Q: What is the target?

A: The SH2 domain of the tyrosine-protein kinase Btk from Drosophila melanogaster. The binder is an antibody Fv. Nothing here rests on binding measurements: every structure and outcome is a prediction.

Q: The target sequence is: WYVGDMSRQRAESLLKQGDKEGCFVVRKSSTKGLYTLSLHTKVPQSHVKHYHIKQNARCEYYLSEKHCCETIPDLINYHRHNSGGLACRLKSSP

The starting design is: VH: QVQLVQSGAEVKKPGSSVKVSCKASGGIFSLIIISWVRQAPGQGLEWMGGINPSIGKANYAQKFQGRVTITADESTSTAYMELSSLRSEDTAVYYCARGGEYGSGRSHLYWGRGTLVTVSS VL: DIQMTQSPSTLSASVGDRVTITCRASEGIDIYVAWYQQKPGKAPKLLIYKADTLQSGVPSRFSGSRSGTEFTLTISSLQPDDFATYYCQQNRGYIYTFGGGTKVEIK

Structure prediction before any mutation:
């Protein structure tokens, strides 16, 4: 699911082509030192949402301040089981 | 299975530099901090610095600031540590270490075998 | 950099003894302490992370605890395999620091 420097547009095309609810990738953000979660949802219609993965002063990653993780893989694993403000839970990757 | 394979032992003269490599396989190289830790003969562990490979920013212990350079190459899954202006007291085993992907990301879960660097005139 | 003062530097014990090793941080580090075991000629092995969480595959006789800036590794009943050197490490931020180590020797 980690796609490195993939652009927003390539991520959208890849996820829309797969056409699966909860399909996602993690890519480097245009803001240096940050990451973006790109997530496909079909509700209300097929589209890709992009979420900035943030980091707190303790070097922990989060999508919601209610749950912070030491690593990106751990954060992804949490959101497989808890949507936590995402459009849906993370289910699959291309 | 995560594995860290380090470059071979080196013998160096005082005043020179050494660059040790650490090739990672398995797991996600780009997203987990890789650290360099040294141990002089009969001595304790010293944390030298670490890098997040995807960001390319390294952080160094104050003792080594200015002499150590840590880099990473995502395309080869390899981290490097370069120590300049070598002295005899830099004779040590140099380890690379990586955190776990889940829960132990700040800790050193995976270790290379170590690289002996001997500094002698 | 945050200092980790580890004690004792050397400890003699017998199989079956309860062993306690202590680290004190020079400032607040929350729960961000790891403990390592190292045997001669080998790389260290992670035992405990986040002060009290046991790494997978580590025997349950190992435990960690925190009181303020003081952190403790406990071996409830020392086994022959536990004779080694132990290190604490703080990892709260971007700069990590090891304690000086504790060599556990057979009495």
């Amino acid at each position: 699911w980690y796609v490195g420097d993939m652009s927003r547009q390539r991520a959208e095309s890849l996820l829309k082509q797969g056409d699966k609810e909860g399909c996602f990738v993690v890519r480097k953000s245009s803001t240096k030192g940050l990451y973006t979660l790109s997530l496909h949802t079909k509700v209300p219609q097929s589209h890709v949402k992009h979420y900035h993965i943030k980091q707190n002063a303790r070097c922990e990653y989060y999508l919601s301040e209610k749950h912070c993780c030491e690593t990106i893989p751990d954060l992804i694993n949490y959101h497989r089981h808890n949507s936590g403000g995402l459009a849906c839970r993370l289910k699959s990757s291309p | 299975q995560v594995q860290l394979v380090q470059s071979g032992a080196e013998v160096k003269k005082p005043g020179s530099s050494v660059k040790v490599s650490c090739k990672a396989s398995g797991g996600i190289f780009s997203l987990i901090i890789i650290s360099w830790v040294r141990q002089a003969p009969g001595q304790g562990l010293e944390w030298m610095g670490g890098i997040n490979p995807s960001i390319g920013k390294a952080n160094y212990a104050q003792k080594f600031q200015g002499r150590v350079t840590i880099t990473a190459d995502e395309s080869t899954s390899t981290a490097y540590m370069e120590l300049s202006s070598l002295r005899s007291e830099d004779t040590a085993v140099y380890y690379c270490a990586r955190g776990g992907e889940y829960g132990s990301g700040r800790s050193h879960l995976y270790w290379g075998r170590g690289t002996l660097v001997t500094v002698s005139s | 950099d945050i200092q980790m003062t580890q004690s004792p530097s050397t400890l003699s014990a017998s199989v079956g003894d309860r062993v306690t090793i202590t680290c004190r941080a020079s400032e607040g580090i929350d729960i961000y302490v790891a403990w390592y075991q190292q045997k001669p000629g080998k790389a260290p092995k992670l035992l405990i992370y986040k002060a009290d969480t046991l790494q997978s595959g580590v025997p349950s006789r190992f435990s960690g605890s925190r009181s303020g800036t003081e952190f403790t590794l406990t071996i409830s009943s020392l086994q022959p395999d536990d004779f080694a050197t132990y290190y604490c490490q703080q990892n709260r931020g971007y700069i990590y620091t090891f304690g000086g180590g504790t060599k556990v020797e057979i009495k």

Where is the site?

A: It spans target helix residues Ile72, Pro73, Asp74 and Asn77, strand residues Lys28, Tyr35 and Cys59 to Tyr61, and loop residues including Trp1, Tyr2, Gly33, Arg58, Glu70 and Thr71. Numbering is sequential along each chain. Binder residues are marked VH or VL; the rest are the target's.

Q: The first mutant has valine in place of VH Ser30, which rests against Tyr2 from CDR-H1. Does that favour or disfavour binding?

A: It is predicted to disfavour binding. Valine still meets Tyr2, so the contacts leave the drop unexplained.

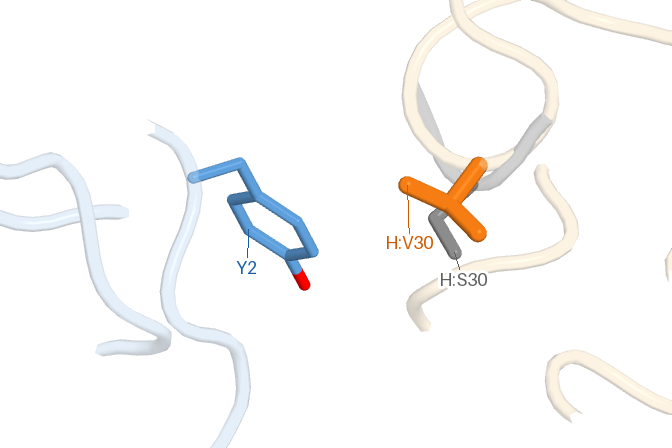
Valine in place of VH Ser30 beside Tyr2, with the old side chain gray, the new one orange and the target blue. Only one of the repeated predictions is pictured each time, with dashes for its possible hydrogen bonds; a bond that most other predictions lack is treated as absent in the text.

Q: In CDR-H3, take isoleucine in place of VH Glu101, proline in place of VH Gly103 and serine in place of VH Arg106. The originals make backbone hydrogen bonds to Thr71, Asp74 and Glu70 respectively, and the arginine also salt-bridges Glu70 and bonds to Arg58's backbone. Is binding raised, lowered or preserved?

A: Predicted binding is lowered sharply, and no reliable complex emerges. Proline restricts the backbone and serine cannot replace the salt bridge, but either explanation is only an inference.

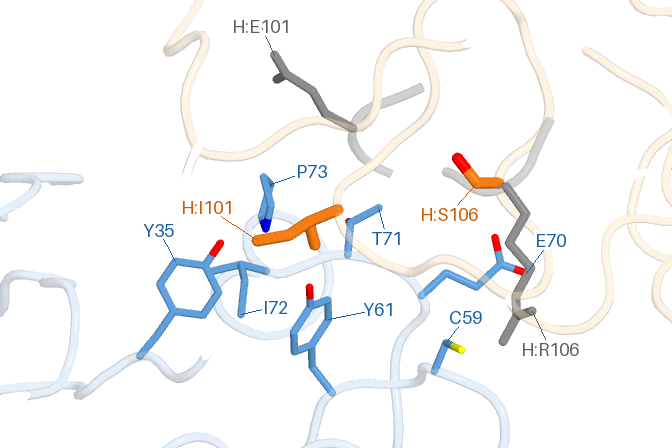
VH Ile101 and VH Ser106, overlaid on the earlier pose, near Glu70, Thr71 and Pro73.

Q: Does histidine in place of VH Arg106, that same partner of Glu70 and Arg58, strengthen the hold?

A: Yes, predicted binding strengthens, making this the current lead. Histidine keeps the backbone bond to Glu70, lies against Glu70 and Cys59, and bonds to Cys59's backbone. VL Tyr32 settles against Glu60, while VL Lys50 loses its salt bridge to Glu70. The compact ring's fit may outweigh the lost charge pairing.

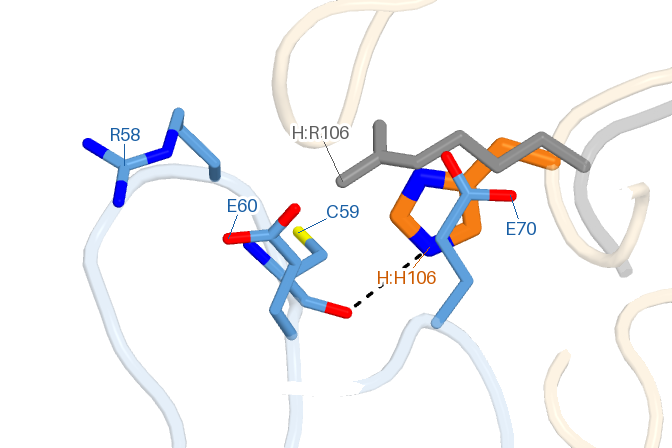
Histidine in place of VH Arg106, with Arg58, Cys59, Glu60 and Glu70.

Q: Now take threonine in place of VH Lys57, which has no lasting target contact, and asparagine in place of VL Tyr94, which touches Cys59. Does this mutant hold on as well?

A: Yes, and even better in the prediction, so both edits join the current lead. Threonine stays clear of the target and asparagine still meets Cys59. The contacts explain little, and neither edit can be credited alone.

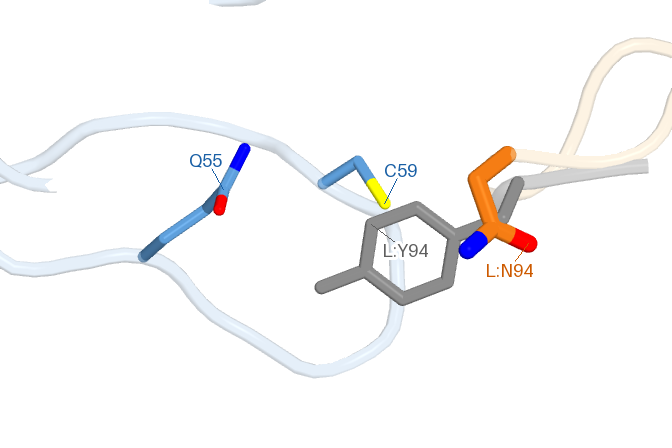
Asparagine in place of VL Tyr94, with Gln55 and Cys59.

Q: Is aspartate in place of VH Ile55, which sits against Gly33 and Tyr35 from CDR-H2, deleterious?

A: Yes, it is predicted to be severely deleterious, leaving no trustworthy binding arrangement. In these surroundings, a charge may cost too much where a nonpolar side chain covered the target.

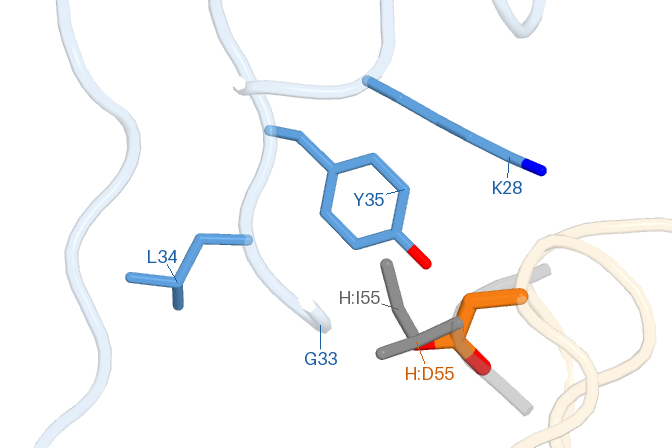
Aspartate in place of VH Ile55, with Lys28, Gly33, Leu34 and Tyr35.

Q: VH Glu101 bonds to Thr71 through the backbone, and VH Ser104 grazes Glu70. Does tyrosine in place of each favour binding?

A: It strongly disfavours predicted binding. Neither tyrosine finds a steady partner. VH Gly105 loses its bond to Glu70, VH His106 its bond to Cys59, and VH Tyr102 leaves Asp74. Despite fresh contacts with Glu70 elsewhere, the added bulk seems to unseat CDR-H3.

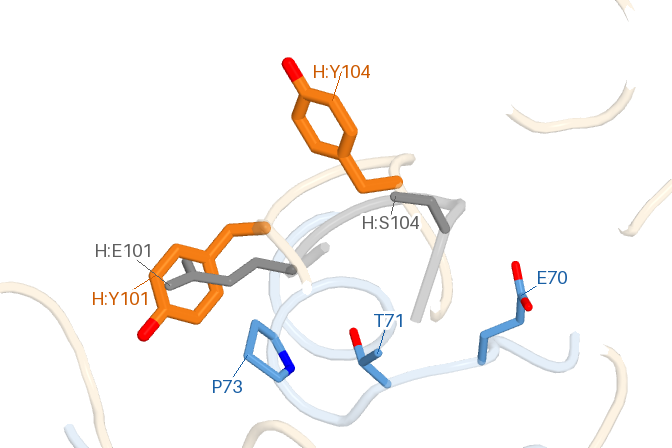
Tyrosines in place of VH Glu101 and VH Ser104, with Glu70, Thr71 and Pro73.

Q: VH Tyr102 lies along Pro73, Asp74 and Asn77. Does histidine in its place raise, lower or preserve binding?

A: It lowers predicted binding. Histidine keeps Pro73 and Asp74 but misses Asn77, probably because its smaller ring covers less of the helix.

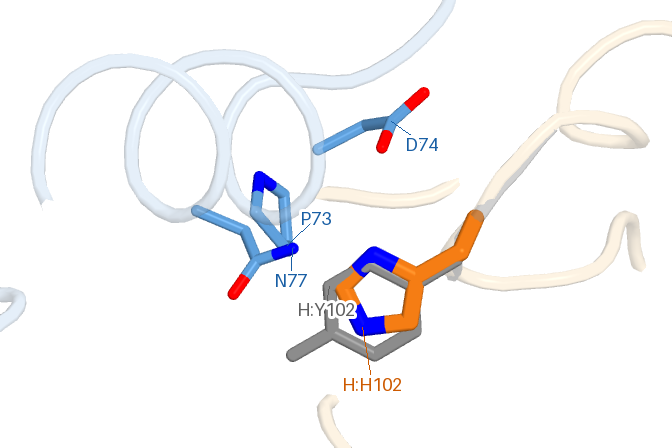
Histidine in place of VH Tyr102, with Pro73, Asp74 and Asn77.

Q: Consider isoleucine in place of VH Glu101, Thr71's partner, with histidine in place of VL Tyr32, which touches and hydrogen-bonds Arg58 and Glu60. Is the hold stronger?

A: No, modelled binding gets much weaker. Isoleucine touches Pro73 but lacks the Thr71 bond, and histidine abandons Arg58 and Glu60 for Glu70. VH Gly105 and VH His106 again lose their bonds to Glu70 and Cys59 respectively, suggesting a displaced loop.

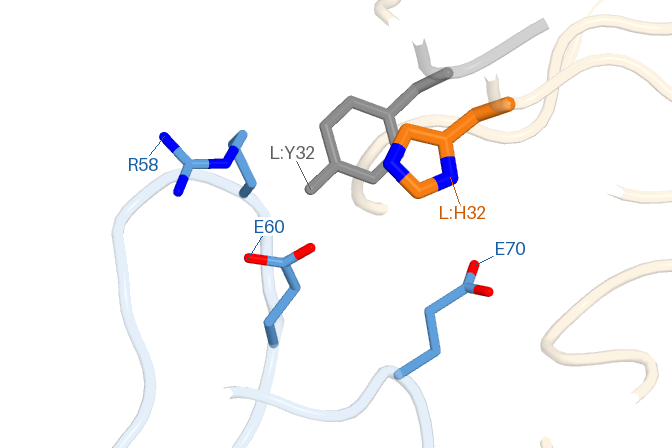
Histidine in place of VL Tyr32, with Arg58, Glu60 and Glu70.

Q: With serine in place of VH Gly103, which makes a backbone bond to Asp74, does the binder hold on as well?

A: No, it is expected to hold on less well. The bond disappears, VH Tyr102 leaves Asp74 and VL Asn94 leaves Cys59, though VH His106 gains bonding to Glu70. The loop may need a backbone shape that glycine adopts most easily.

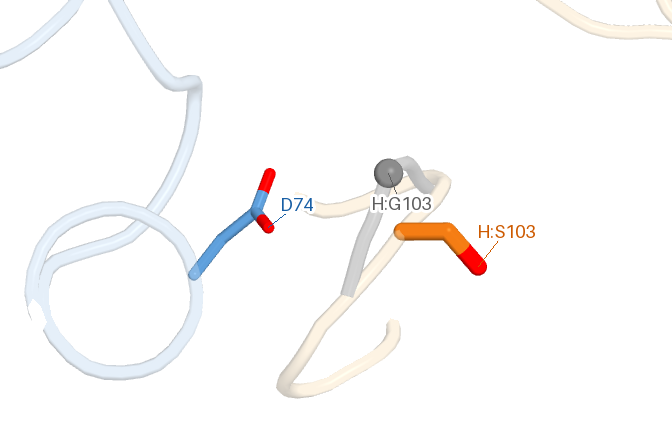
Serine in place of VH Gly103, beside Asp74.

Q: Next come alanine in place of VH Ser30, arginine in place of VH Ser104 and aspartate in place of VL Gly93. The serines touch Tyr2 and graze Glu70 respectively, and the glycine bonds backbone to backbone with Arg58. Is this deleterious?

A: Yes, highly deleterious in the prediction. Alanine keeps Tyr2, but arginine only brushes Glu70 and aspartate only brushes Arg58, so the opposite charges never pair. VH Ile32 leaves Thr71 and Pro73, and VH Glu101 loses Thr71. Those losses plausibly outweigh gains at Trp1 and Asp74.

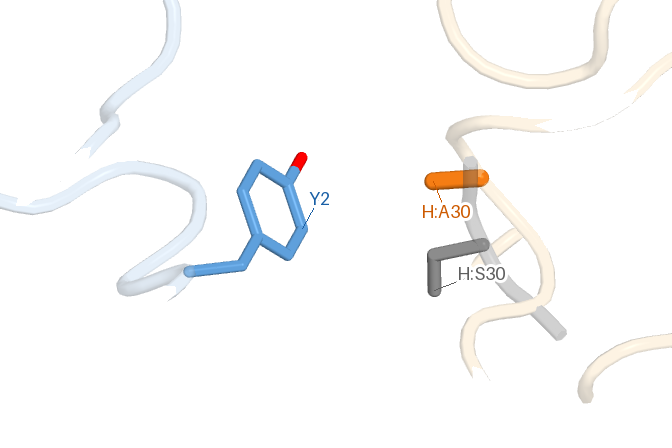
Alanine in place of VH Ser30, beside Tyr2.

Q: What of glutamate in place of VH Gly100, which skims Thr71, with methionine in place of VH Tyr102, the ring on the helix? Is binding favoured?

A: It is predicted to be heavily disfavoured, and the placement becomes uncertain. Losing the flat ring or adding acid near Glu70 and Asp74 could be responsible.

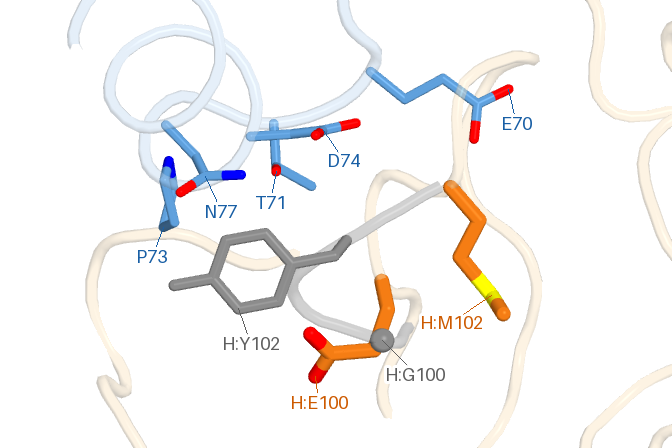
VH Glu100 and VH Met102, overlaid on the earlier pose, near Glu70, Thr71, Pro73, Asp74 and Asn77.

Q: Take aspartate in place of VH Ser30 by Tyr2, arginine in place of VH Gly100 by Thr71, and phenylalanine in place of VH Tyr102 on the helix. Is binding raised, lowered or preserved?

A: Computed binding is lowered. Each newcomer keeps its predecessor's contacts, with phenylalanine reaching Asn77, so the contacts single out no cause.

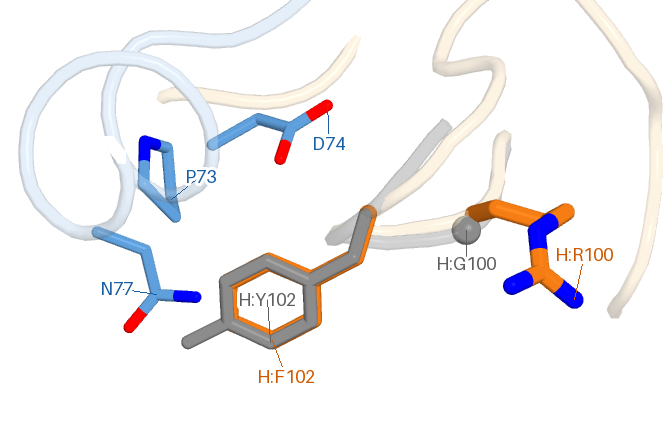
VH Phe102 and VH Arg100, with Pro73, Asp74 and Asn77.

Q: Now leucine in place of VH Asn52, aspartate in place of VH Ile55 and lysine in place of VL Tyr32. The asparagine hydrogen-bonds Tyr35 and Tyr61, the isoleucine covers Gly33 and Tyr35, and the tyrosine engages Arg58 and Glu60. Do these strengthen the hold?

A: Yes, predicted binding strengthens, and all three enter the current lead. Lysine lies against Arg58 and salt-bridges Glu60 and Glu70. Leucine only skims Tyr35 and Tyr61, and aspartate touches Gly33. VL Asp30 pairs with Arg58 and VH Ile28 meets Trp1, while VL Asn94 leaves Cys59. Lysine's charge pairing may drive the gain, but it is not isolated. The aspartate fared badly alone, so its effect apparently depends on the accompanying edits.

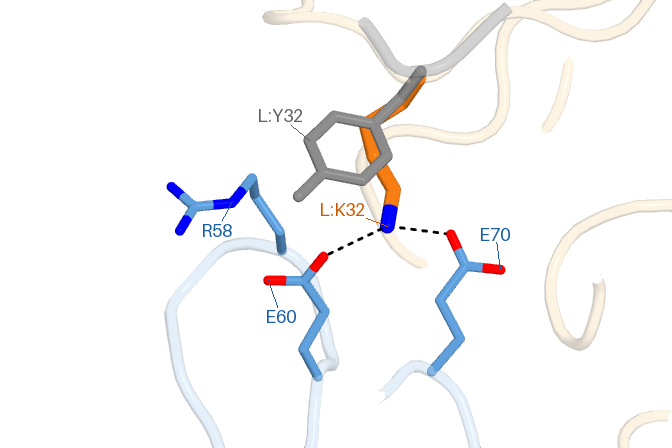
Lysine in place of VL Tyr32, with Arg58, Glu60 and Glu70.

Q: Consider lysine in place of VH His106, histidine in place of VL Lys50 and leucine in place of VL Gly93. The originals respectively bond to Cys59 and Glu70, touch Glu70, and graze Cys59. Does this mutant hold on as well?

A: No, it is predicted to hold on far less well, with no dependable complex. Losing the histidine's fit or crowding Cys59 might contribute.

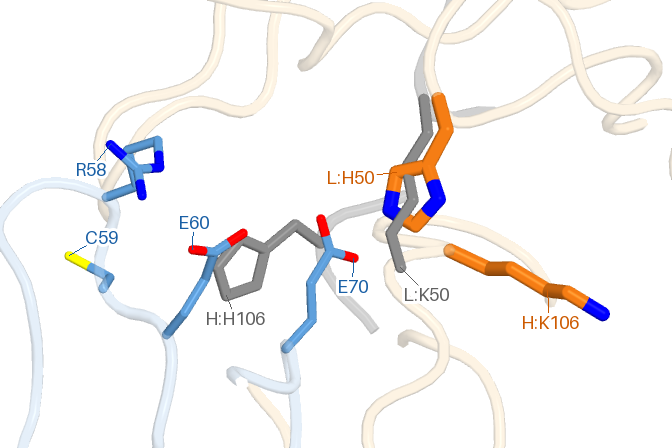
VH Lys106 and VL His50, overlaid on the earlier pose, near Arg58, Cys59, Glu60 and Glu70.

Q: Take tryptophan in place of VH Leu31, which nestles among Trp1, Tyr2, Tyr35, Ile72 and Pro73, plus histidines in place of VH Glu101 and VH Gly105, backbone partners of Thr71 and Glu70. Is that deleterious?

A: Yes, predicted binding suffers greatly and no clear arrangement remains. Tryptophan may overfill the hydrophobic patch, or the histidines may distort CDR-H3.

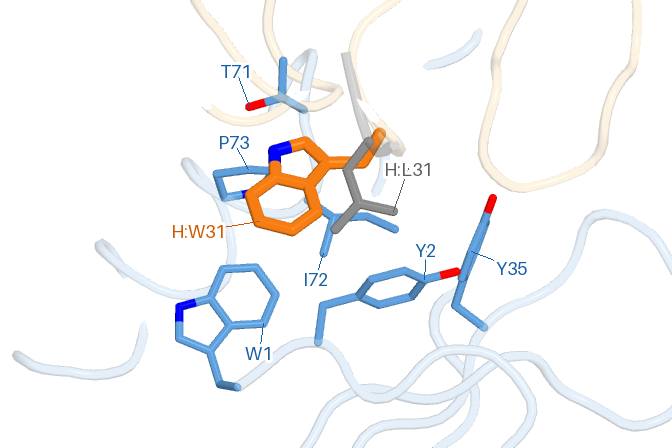
VH Trp31, overlaid on the earlier pose, among Trp1, Tyr2, Tyr35, Thr71, Ile72 and Pro73.

Q: Which design comes out best?

A: The one carrying VH Leu52, Asp55, Thr57 and His106 with VL Lys32 and Asn94. It is predicted to bind far better than the start, with a confidently modelled interface.

Its sequence is: VH: QVQLVQSGAEVKKPGSSVKVSCKASGGIFSLIIISWVRQAPGQGLEWMGGILPSDGTANYAQKFQGRVTITADESTSTAYMELSSLRSEDTAVYYCARGGEYGSGHSHLYWGRGTLVTVSS VL: DIQMTQSPSTLSASVGDRVTITCRASEGIDIKVAWYQQKPGKAPKLLIYKADTLQSGVPSRFSGSRSGTEFTLTISSLQPDDFATYYCQQNRGNIYTFGGGTKVEIK

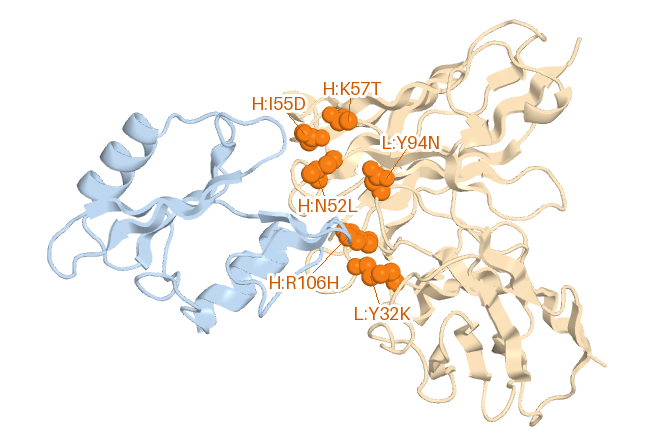
The final complex, with the target pale blue, the binder pale orange and side chains differing from the start as orange spheres.

Q: What does this target want from a binder?

A: The predictions favour a CDR-H3 whose backbone bonds to Glu70, Thr71 and Asp74, with VH Glu101, Gly103 and Gly105 retained. They favour tyrosine at VH 102 along the helix and histidine at VH 106 against Cys59 and Glu70. The best design also sets VH Leu31 in the hydrophobic patch, keeps VH Ser30 by Tyr2, and matches charges: VL Lys32 with Glu60 and Glu70, VL Asp30 with Arg58, and VH Glu74 with Lys28. The predictions argue against added bulk at the small CDR-H3 positions, a smaller ring at VH 102, and aspartate introduced alone at VH 55.